The target was a bacterial adenosylmethionine decarboxylase, an enzyme of polyamine biosynthesis. The site was a mostly helical surface with a hydrophobic patch, bordered by charged side chains, loops and a short stretch of strand.

Target sequence: MNKKSYFGPHLMLDLSECDQERISDLDFIFSFLNTLPDKIGMTKITQPYVFPYTGKIPEDKGITGFVVIAESHLSIHTFVDKGYAFVDLFSCKPFDTDMARDLIVGAFSSLKPEVYMVERGTGFPRDIYGAQVTA

Starting antibody Fv: VH: EVQLVESGAEVKKPGSSVKVSCKASGGSFSAYEISWVRQAPGQGLEWMGRILPLLQYARYAQKFQGRVTITADESTSTAYMELSSLRSEDTAVYYCAREPIPPYTLTMGYWGQGTTVTVSS VL: QSALTQPASVSGSLGQSVTISCTGTSSNIGLYYYVSWYQQHPGKAPNLMIYDSNRASGVSNRFSGSKSGNTASLTISGLQAEDEADYYCSSLDSSYNTVFGGGTKLTVL

Predicted structure:
Amino acid sequence: MNKKSYFGPHLMLDLSECDQERISDLDFIFSFLNTLPDKIGMTKITQPYVFPYTGKIPEDKGITGFVVIAESHLSIHTFVDKGYAFVDLFSCKPFDTDMARDLIVGAFSSLKPEVYMVERGTGFPRDIYGAQVTA
Amino acid sequence: EVQLVESGAEVKKPGSSVKVSCKASGGSFSAYEISWVRQAPGQGLEWMGRILPLLQYARYAQKFQGRVTITADESTSTAYMELSSLRSEDTAVYYCAREPIPPYTLTMGYWGQGTTVTVSS
Amino acid sequence: QSALTQPASVSGSLGQSVTISCTGTSSNIGLYYYVSWYQQHPGKAPNLMIYDSNRASGVSNRFSGSKSGNTASLTISGLQAEDEADYYCSSLDSSYNTVFGGGTKLTVL
């Protein structure tokens, strides 16, 4: 029986038609990264880190940010002029992915979200030092 | 089942303030925006603003900017709308409303029963 | 003053069809944002009927919505007495603020 043979879920959201005021606001992005982990039962081990990004293509300007959640992360990359954002949530613990999706989509008022979920680390060794762990 | 229950009717004097509450039950409070919409007697619907409870992020219609404050208390699942410097033209029914079950639209699928605010001297 | 223009009133006979129009601009209905329709009976809160091209839960298939360019339409077929109410269209504008039409009083003859 191959129960719980993976490391953790990775929820990815590609958010189009976002509220441009929100995705261009550094304080808003910081607040999002700072608040969401608590709402889904995850413990931050860092404060969020956010910074603006312009690059070589002016129309791709936006905000990049992340926060570390124990052995995992929450990250965001926004593209202000395009109304677009990428949000990644990888966690070492199960979480309510429907709730997380709804919180993330609602935070940016995305009218056309694309949602992906992958179970990662099917080969992750769970216990190499102690008592016998079943497969 | 989502339900929105508003506070009771108010009678106010010009120049004062009113604070209307909207208690939500059923479903997630933090993920969905709460809007406030008013309707003067014999008039149409007028959107005042909305709040995202997760982040306490509010926005207001231009007409009400500076006079309205919308807040949310996640611990009690309650949104509030406070309107200051009241005038007789503010006499209306004040509704709270929440986004519909499809979370990908900003449409008001759940409505409170309405709070009548009367401004008279 | 409404950002969206609706006829003030429409009427139709029992069993017939009516269409209520809602005209905006390229800054609201003409953008990517959805048009919603609300029904309001006297003394009651508004009730969501249509969002985009979908009916809200429990809404009869006699109600349908459509949108073309800057104009949305609500069509009610097989008119019944309880359809007599005020109807409001709604959209987002380019600032993600909600805008309403002025409302249409439907009279069922």
């Amino acid at each position: 029986m191959n129960k719980k043979s993976y490391f953790g879920p990775h929820l990815m959201l590609d958010l189009s038609e976002c509220d441009q005021e929100r995705i261009s606001d550094l304080d808003f992005i910081f607040s999002f990264l700072n608040t969401l982990p608590d709402k889904i039962g995850m413990t931050k081990i860092t404060q969020p880190y956010v910074f603006p990004y312009t690059g070589k293509i002016p129309e791709d300007k936006g905000i990049t940010g992340f926060v570390v959640i124990a052995e995992s992360h929450l990250s965001i990359h926004t593209f202000v002029d395009k109304g677009y954002a990428f949000v990644d949530l990888f966690s070492c613990k199960p979480f309510d992915t429907d709730m997380a999706r709804d919180l993330i989509v609602g935070a940016f008022s995305s009218l056309k979200p694309e949602v992906y979920m992958v179970e990662r680390g099917t080969g992750f060794p769970r216990d190499i030092y102690g008592a016998q762990v079943t497969a | 089942e989502v339900q929105l229950v508003e506070s009771g009717a108010e009678v106010k004097k010009p120049g004062s303030s009113v604070k209307v509450s909207c208690k939500a039950s059923g479903g997630s409070f933090s993920a969905y925006e709460i809007s406030w919409v008013r309707q003067a007697p014999g008039q149409g619907l007028e959107w005042m603003g909305r709040i995202l409870p997760l982040l306490q992020y509010a926005r207001y219609a231009q007409k009400f900017q500076g006079r309205v404050t919308i807040t949310a208390d996640e611990s009690t699942s309650t949104a509030y709308m406070e309107l200051s410097s009241l005038r007789s033209e503010d006499t209306a029914v004040y509704y709270c409303a929440r986004e519909p079950i499809p979370p990908y639209t900003l449409t008001m699928g759940y409505w409170g029963q309405g709070t009548t605010v009367t401004v008279s001297s | 003053q409404s950002a969206l223009t609706q006829p003030a009133s429409v009427s139709g006979s029992l069993g017939q069809s009516v269409t209520i129009s809602c005209t905006g601009t390229s800054s609201n209905i003409g953008l990517y944002y959805y048009v919603s329709w609300y029904q309001q009976h006297p003394g009651k809160a508004p009730n969501l009927m249509i969002y985009d091209s979908n009916r809200a839960s429990g809404v009869s298939n006699r109600f349908s919505g459509s949108k073309s360019g800057n104009t949305a339409s609500l069509t009610i077929s097989g008119l019944q007495a309880e359809d007599e109410a005020d109807y409001y269209c709604s959209s987002l504008d380019s600032s993600y603020n909600t805008v309403f039409g002025g409302g249409t009083k439907l009279t069922v003859l």

HC and LC mark the binder's heavy and light chains, and numbering runs sequentially along each chain. All structures and outcomes here were computed, and none was measured.

At the start, HC Leu52, Leu54, Leu55 and Tyr57 covered the patch around target Phe28, Leu103 and Ala107. Nearby, salt bridges joined HC Glu33 to target Arg22, HC Arg59 to target Asp19 and Glu21, and HC Glu74 to target Lys39.

When the binder took on HC L52G and L54I, the predicted result was a large loss of binding against the starting design. HC Leu52 had rested against target Arg22 and Ala107, and HC Leu54 against target Thr35, Lys39 and Leu103. The variant could not be placed reliably, so its contacts were unknown. Glycine removes a side chain and isoleucine reshapes one, and either could have loosened the fit.

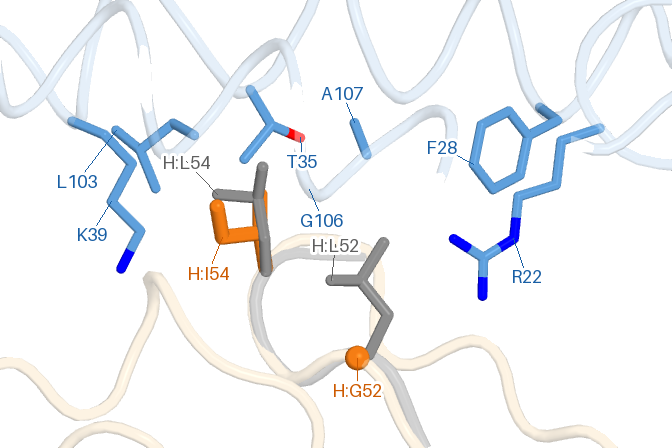
HC L52G and L54I are laid onto the earlier pose, with old side chains gray, new ones orange, and target residues including Arg22, Leu103 and Ala107 blue. Each close-up shows one of several predicted models, with close polar atoms joined by dashes; the text counts only contacts that most of the models share.

HC L54I alone on the binder sent predicted binding far down versus the start, again without a trustworthy pose. This edit was therefore damaging even with HC Leu52 intact. Isoleucine branches right next to the backbone, which may have suited the space between target Thr35 and Leu103 poorly.

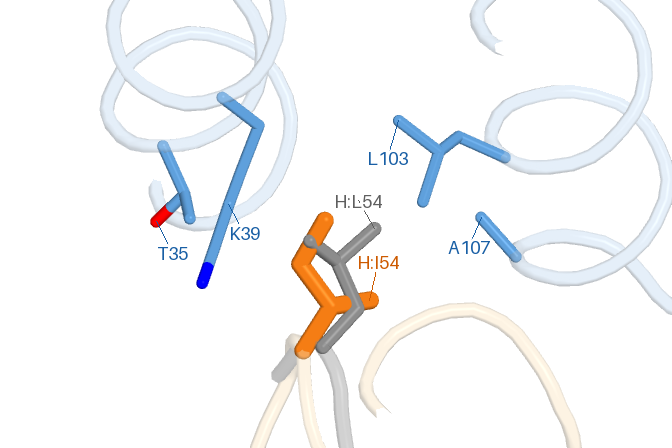
HC L54I is laid onto the earlier pose beside target Thr35, Lys39, Leu103 and Ala107.

The expected effect on affinity of HC L54V with L55P was strongly detrimental. HC Leu55 had lain against target Phe28, Ser31, Phe32 and Thr35, and no dependable new arrangement emerged. Valine shares isoleucine's early branching, while proline restricts the backbone, so both were plausible culprits.

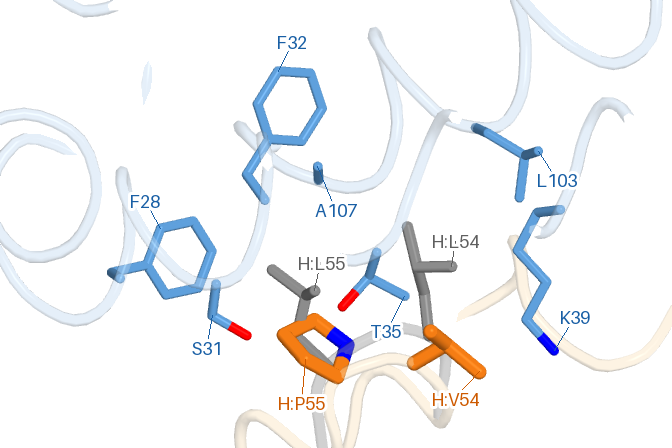
HC L54V and L55P are laid onto the earlier pose near target Phe28, Phe32, Thr35 and Leu103.

Basically, HC Y104V with L106H pushed modelled binding sharply downward. In the third heavy-chain loop, Tyr104 had hydrogen-bonded to target Arg101 and touched target Val105 and Pro113, while HC Leu106 only grazed target Ser109. Valine lacks tyrosine's reach and hydroxyl, but the pose was uncertain and the edits were not tested separately.

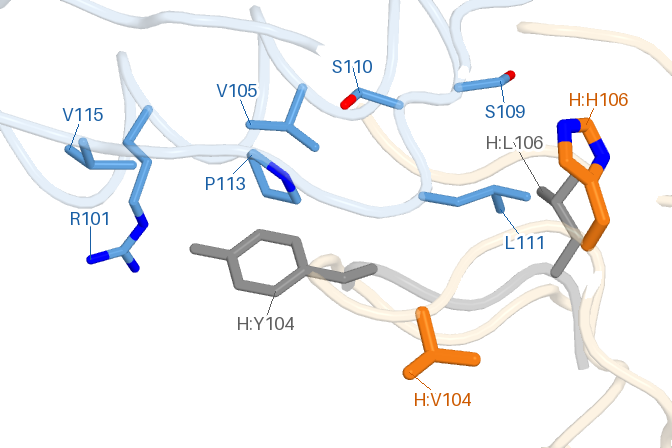
HC Y104V and L106H are shown with target Arg101, Val105, Ser109 and Pro113.

Variant HC E33D was predicted to be strongly affinity-lowering. HC Glu33 had paired with target Arg22, and the variant had no convincing placement. Aspartate keeps the charge but is one carbon shorter, suggesting that this salt bridge depended on reach.

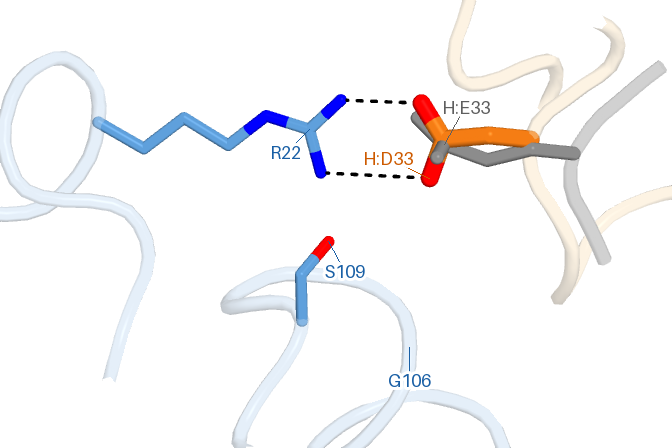
HC E33D is shown with target Arg22, Gly106 and Ser109.

Giving the binder LC L92T resulted in a large computed loss of binding. LC Leu92 had only brushed target Leu111, and the variant's pose was unreliable, so the contacts did not explain the drop. The leucine may have helped shape its own loop.

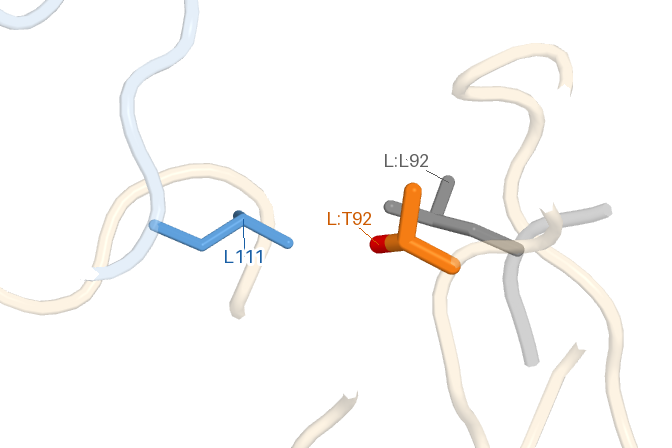
LC L92T is shown beside target Leu111.

With HC P103Y and LC Y32N on the binder, predicted binding was far down versus the start, still the best design so far. HC Pro103 had made no consistent target contact, and LC Tyr32 had leaned on target Glu17. No clear pose emerged. Losing either the proline's rigidity or the aromatic contact could have been responsible.

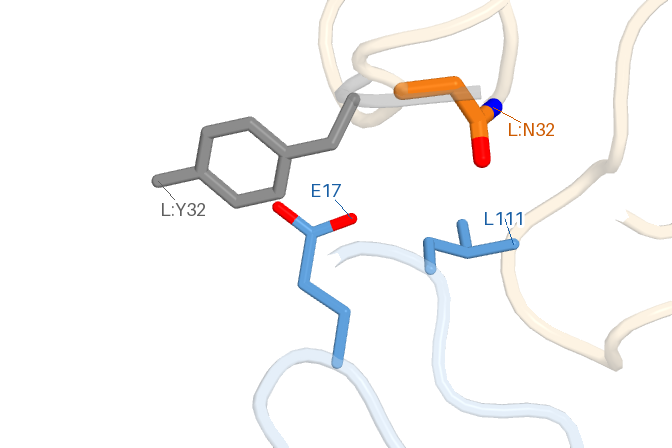
LC Y32N is shown with target Glu17 and Leu111.

The predicted effect on affinity of LC Y96R was strongly beneficial. The tyrosine, in the third light-chain loop, had hydrogen-bonded to the backbone of target Glu17 and touched target Cys18, Asp19 and Ser109. Arginine kept that bond, added others to the backbone of target Cys18 and Ser109, and reached target Leu111, although LC Tyr32 lost its contact with target Glu17.

Arginine can donate hydrogen bonds to several backbone carbonyls at once, and its positive charge probably suited this acidic loop. The edit was carried forward into the best design so far.

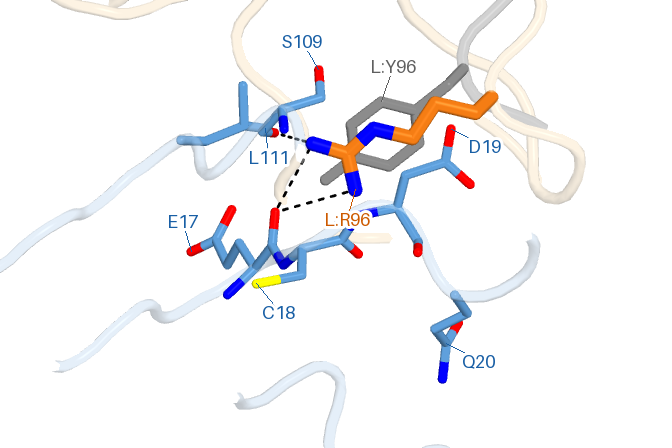
LC Y96R is shown with target Glu17, Cys18, Asp19, Ser109 and Leu111.

Adding HC S28R pushed predicted binding essentially nowhere. The serine, in the first heavy-chain loop, had no stable target contact. Arginine formed salt bridges with target Asp96 and Asp102 and touched target Asp98 and Met99, but also came close to target Arg101. That repulsion, or the cost of taking charges out of water, may have cancelled the gain. The variant was not kept.

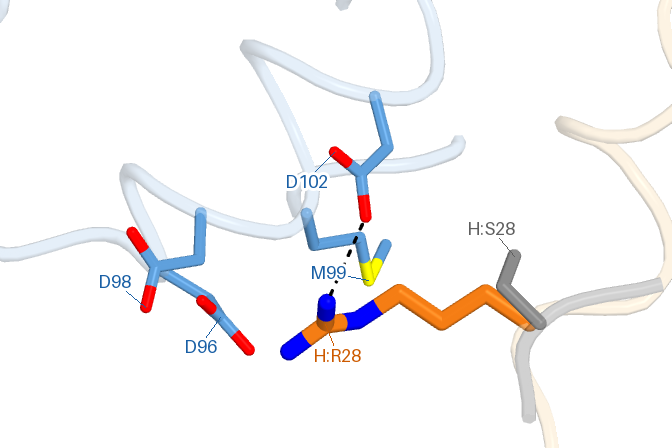
HC S28R is shown with target Asp96, Asp98, Met99 and Asp102.

The variant combining HC S28R and L54Y was modelled as affinity-enhancing. HC Arg28 now paired with target Asp96 and rested on target Met99. HC Tyr54 retained the leucine's contacts, reached target Leu36 and hydrogen-bonded to the backbone of target Leu103. Next door, HC Leu55 traded target Phe32 for Ala107.

Since HC S28R alone had been neutral, the tyrosine probably supplied the gain through its larger surface and hydroxyl, though it was never tried without the arginine. Both edits joined LC Y96R in the best design so far.

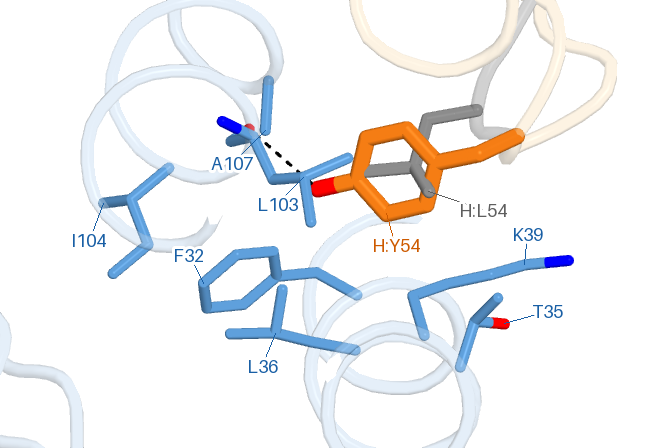
HC L54Y is shown with target Thr35, Leu36, Lys39 and Leu103.

When that design took on HC L55I, the result was a predicted loss of binding. Isoleucine kept target Phe28 and Ala107 but exchanged Thr35 for Phe32, and HC Tyr54 also lost target Thr35. Branching near the backbone may have shifted the loop, and a new salt bridge from HC Arg28 to target Asp102 did not compensate.

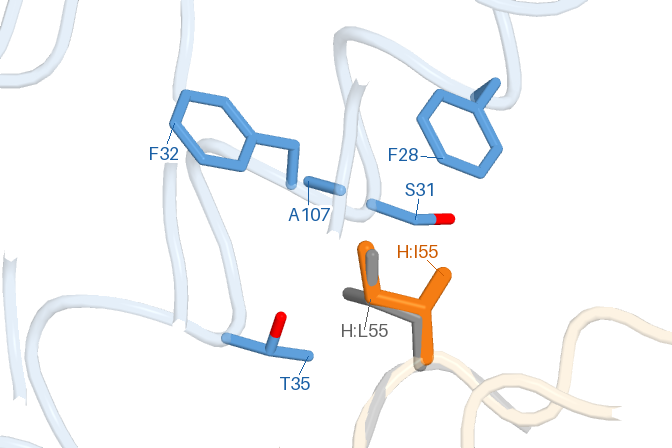
HC L55I is shown with target Phe28, Phe32, Thr35 and Ala107.

HC A31D and Y54M on the binder left computed binding far down versus the best design so far. HC Ala31 had touched target Asp102 and Leu103, whereas aspartate kept only the leucine contact and brought negative charge toward an acidic surface. Methionine held target Lys39 and Leu103 but lost Thr35, Leu36 and the backbone hydrogen bond. HC Arg28 also switched from target Asp96 to Asp102. Either edit could have contributed to the drop.

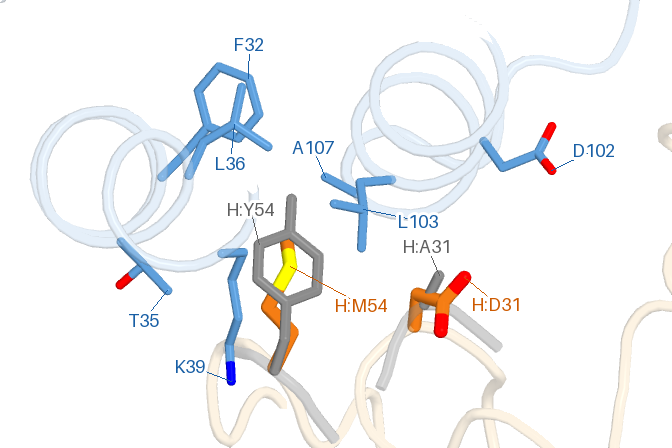
HC A31D and Y54M are shown with target Thr35, Leu36, Asp102 and Leu103.

The expected effect on affinity of HC Y54N with LC L92Y was detrimental. Asparagine touched only target Leu103, and HC Leu55 lost target Ala107. LC Tyr92 sat more fully against target Leu111 than leucine had. The thinner coverage of the hydrophobic patch seemed the likelier cause, although neither edit was isolated.

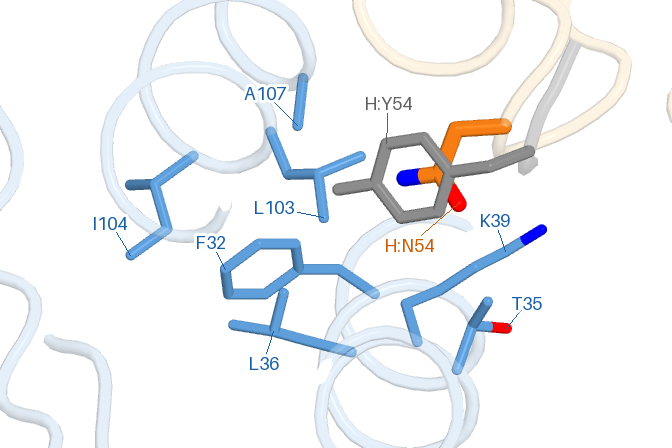
HC Y54N is shown with target Thr35, Leu36, Lys39 and Leu103.

Basically, HC Y54F with Y57T pushed predicted binding downward. Phenylalanine kept the tyrosine's packing partners and added target Phe32 and Ala107, but had no hydroxyl for the backbone bond. HC Thr57 only skimmed target Arg22 and Phe28, which the tyrosine had covered, and HC Leu55 lost target Ala107. The missing hydroxyl, the missing ring or both may have mattered.

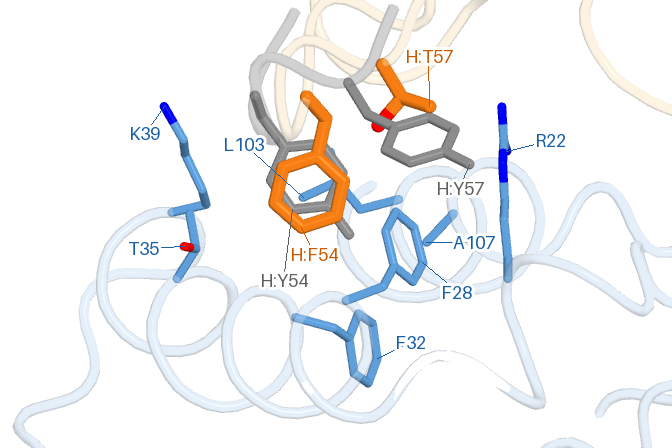
HC Y54F and Y57T are shown with target Arg22, Phe28, Phe32 and Leu103.

The variant with HC R59F and LC R96V was predicted to be strongly affinity-lowering, and its placement was uncertain. HC Arg59 had formed salt bridges with target Asp19 and Glu21, while LC Arg96 had bonded to the nearby target backbone. Neither hydrophobic replacement could supply those interactions, which probably left this edge of the site without polar partners.

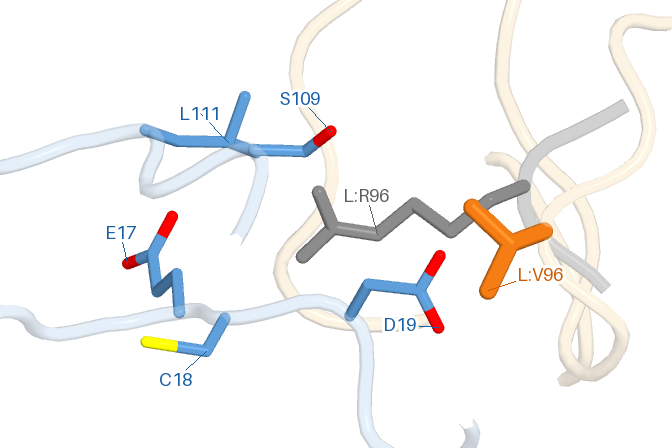
LC R96V is shown with target Glu17, Cys18, Asp19 and Ser109.

The best design overall carried HC S28R, HC L54Y and LC Y96R. It had a confidently modelled interface and was predicted to bind far better than the start.

Final sequence: VH: EVQLVESGAEVKKPGSSVKVSCKASGGRFSAYEISWVRQAPGQGLEWMGRILPYLQYARYAQKFQGRVTITADESTSTAYMELSSLRSEDTAVYYCAREPIPPYTLTMGYWGQGTTVTVSS VL: QSALTQPASVSGSLGQSVTISCTGTSSNIGLYYYVSWYQQHPGKAPNLMIYDSNRASGVSNRFSGSKSGNTASLTISGLQAEDEADYYCSSLDSSRNTVFGGGTKLTVL

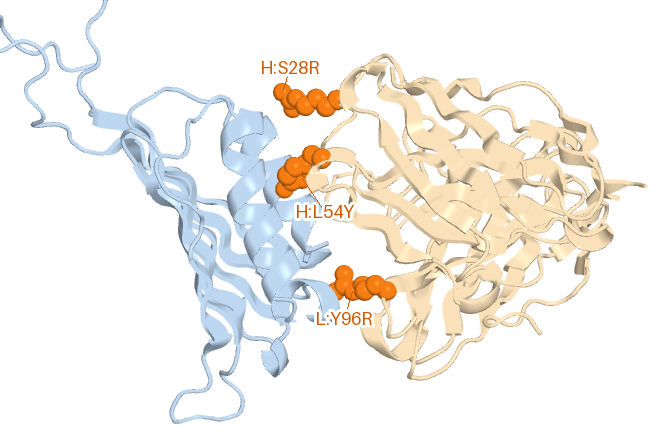
The whole final complex is shown with the target pale blue, the binder pale orange, and the side chains from HC S28R, HC L54Y and LC Y96R as orange spheres.

For this target, the predictions favored hydrophobic packing on the helices together with hydrogen bonds to the backbone. Arginine at LC 96 gave the clearest gain, engaging target Glu17, Cys18 and Ser109. The helical patch was best served by tyrosine at HC 54 and leucine at HC 55, alongside HC Tyr57 and a small HC Ala31. Around the rim, the favored design kept HC Glu33 for target Arg22, HC Arg59 for target Asp19 and Glu21, and HC Glu74 for target Lys39. HC Arg28 added contacts but no evident benefit alone.

The predictions argued against isoleucine at HC 54 or 55, a shorter acid at HC 33 and threonine at LC 92, so neither a conservative swap nor a lightly contacting position was automatically safe. With less certainty, because the edits came in pairs, they also disfavored an acid at HC 31, replacing HC Tyr54, shrinking HC Tyr57 or Tyr104, and putting hydrophobic residues in place of the arginines facing the acidic loop.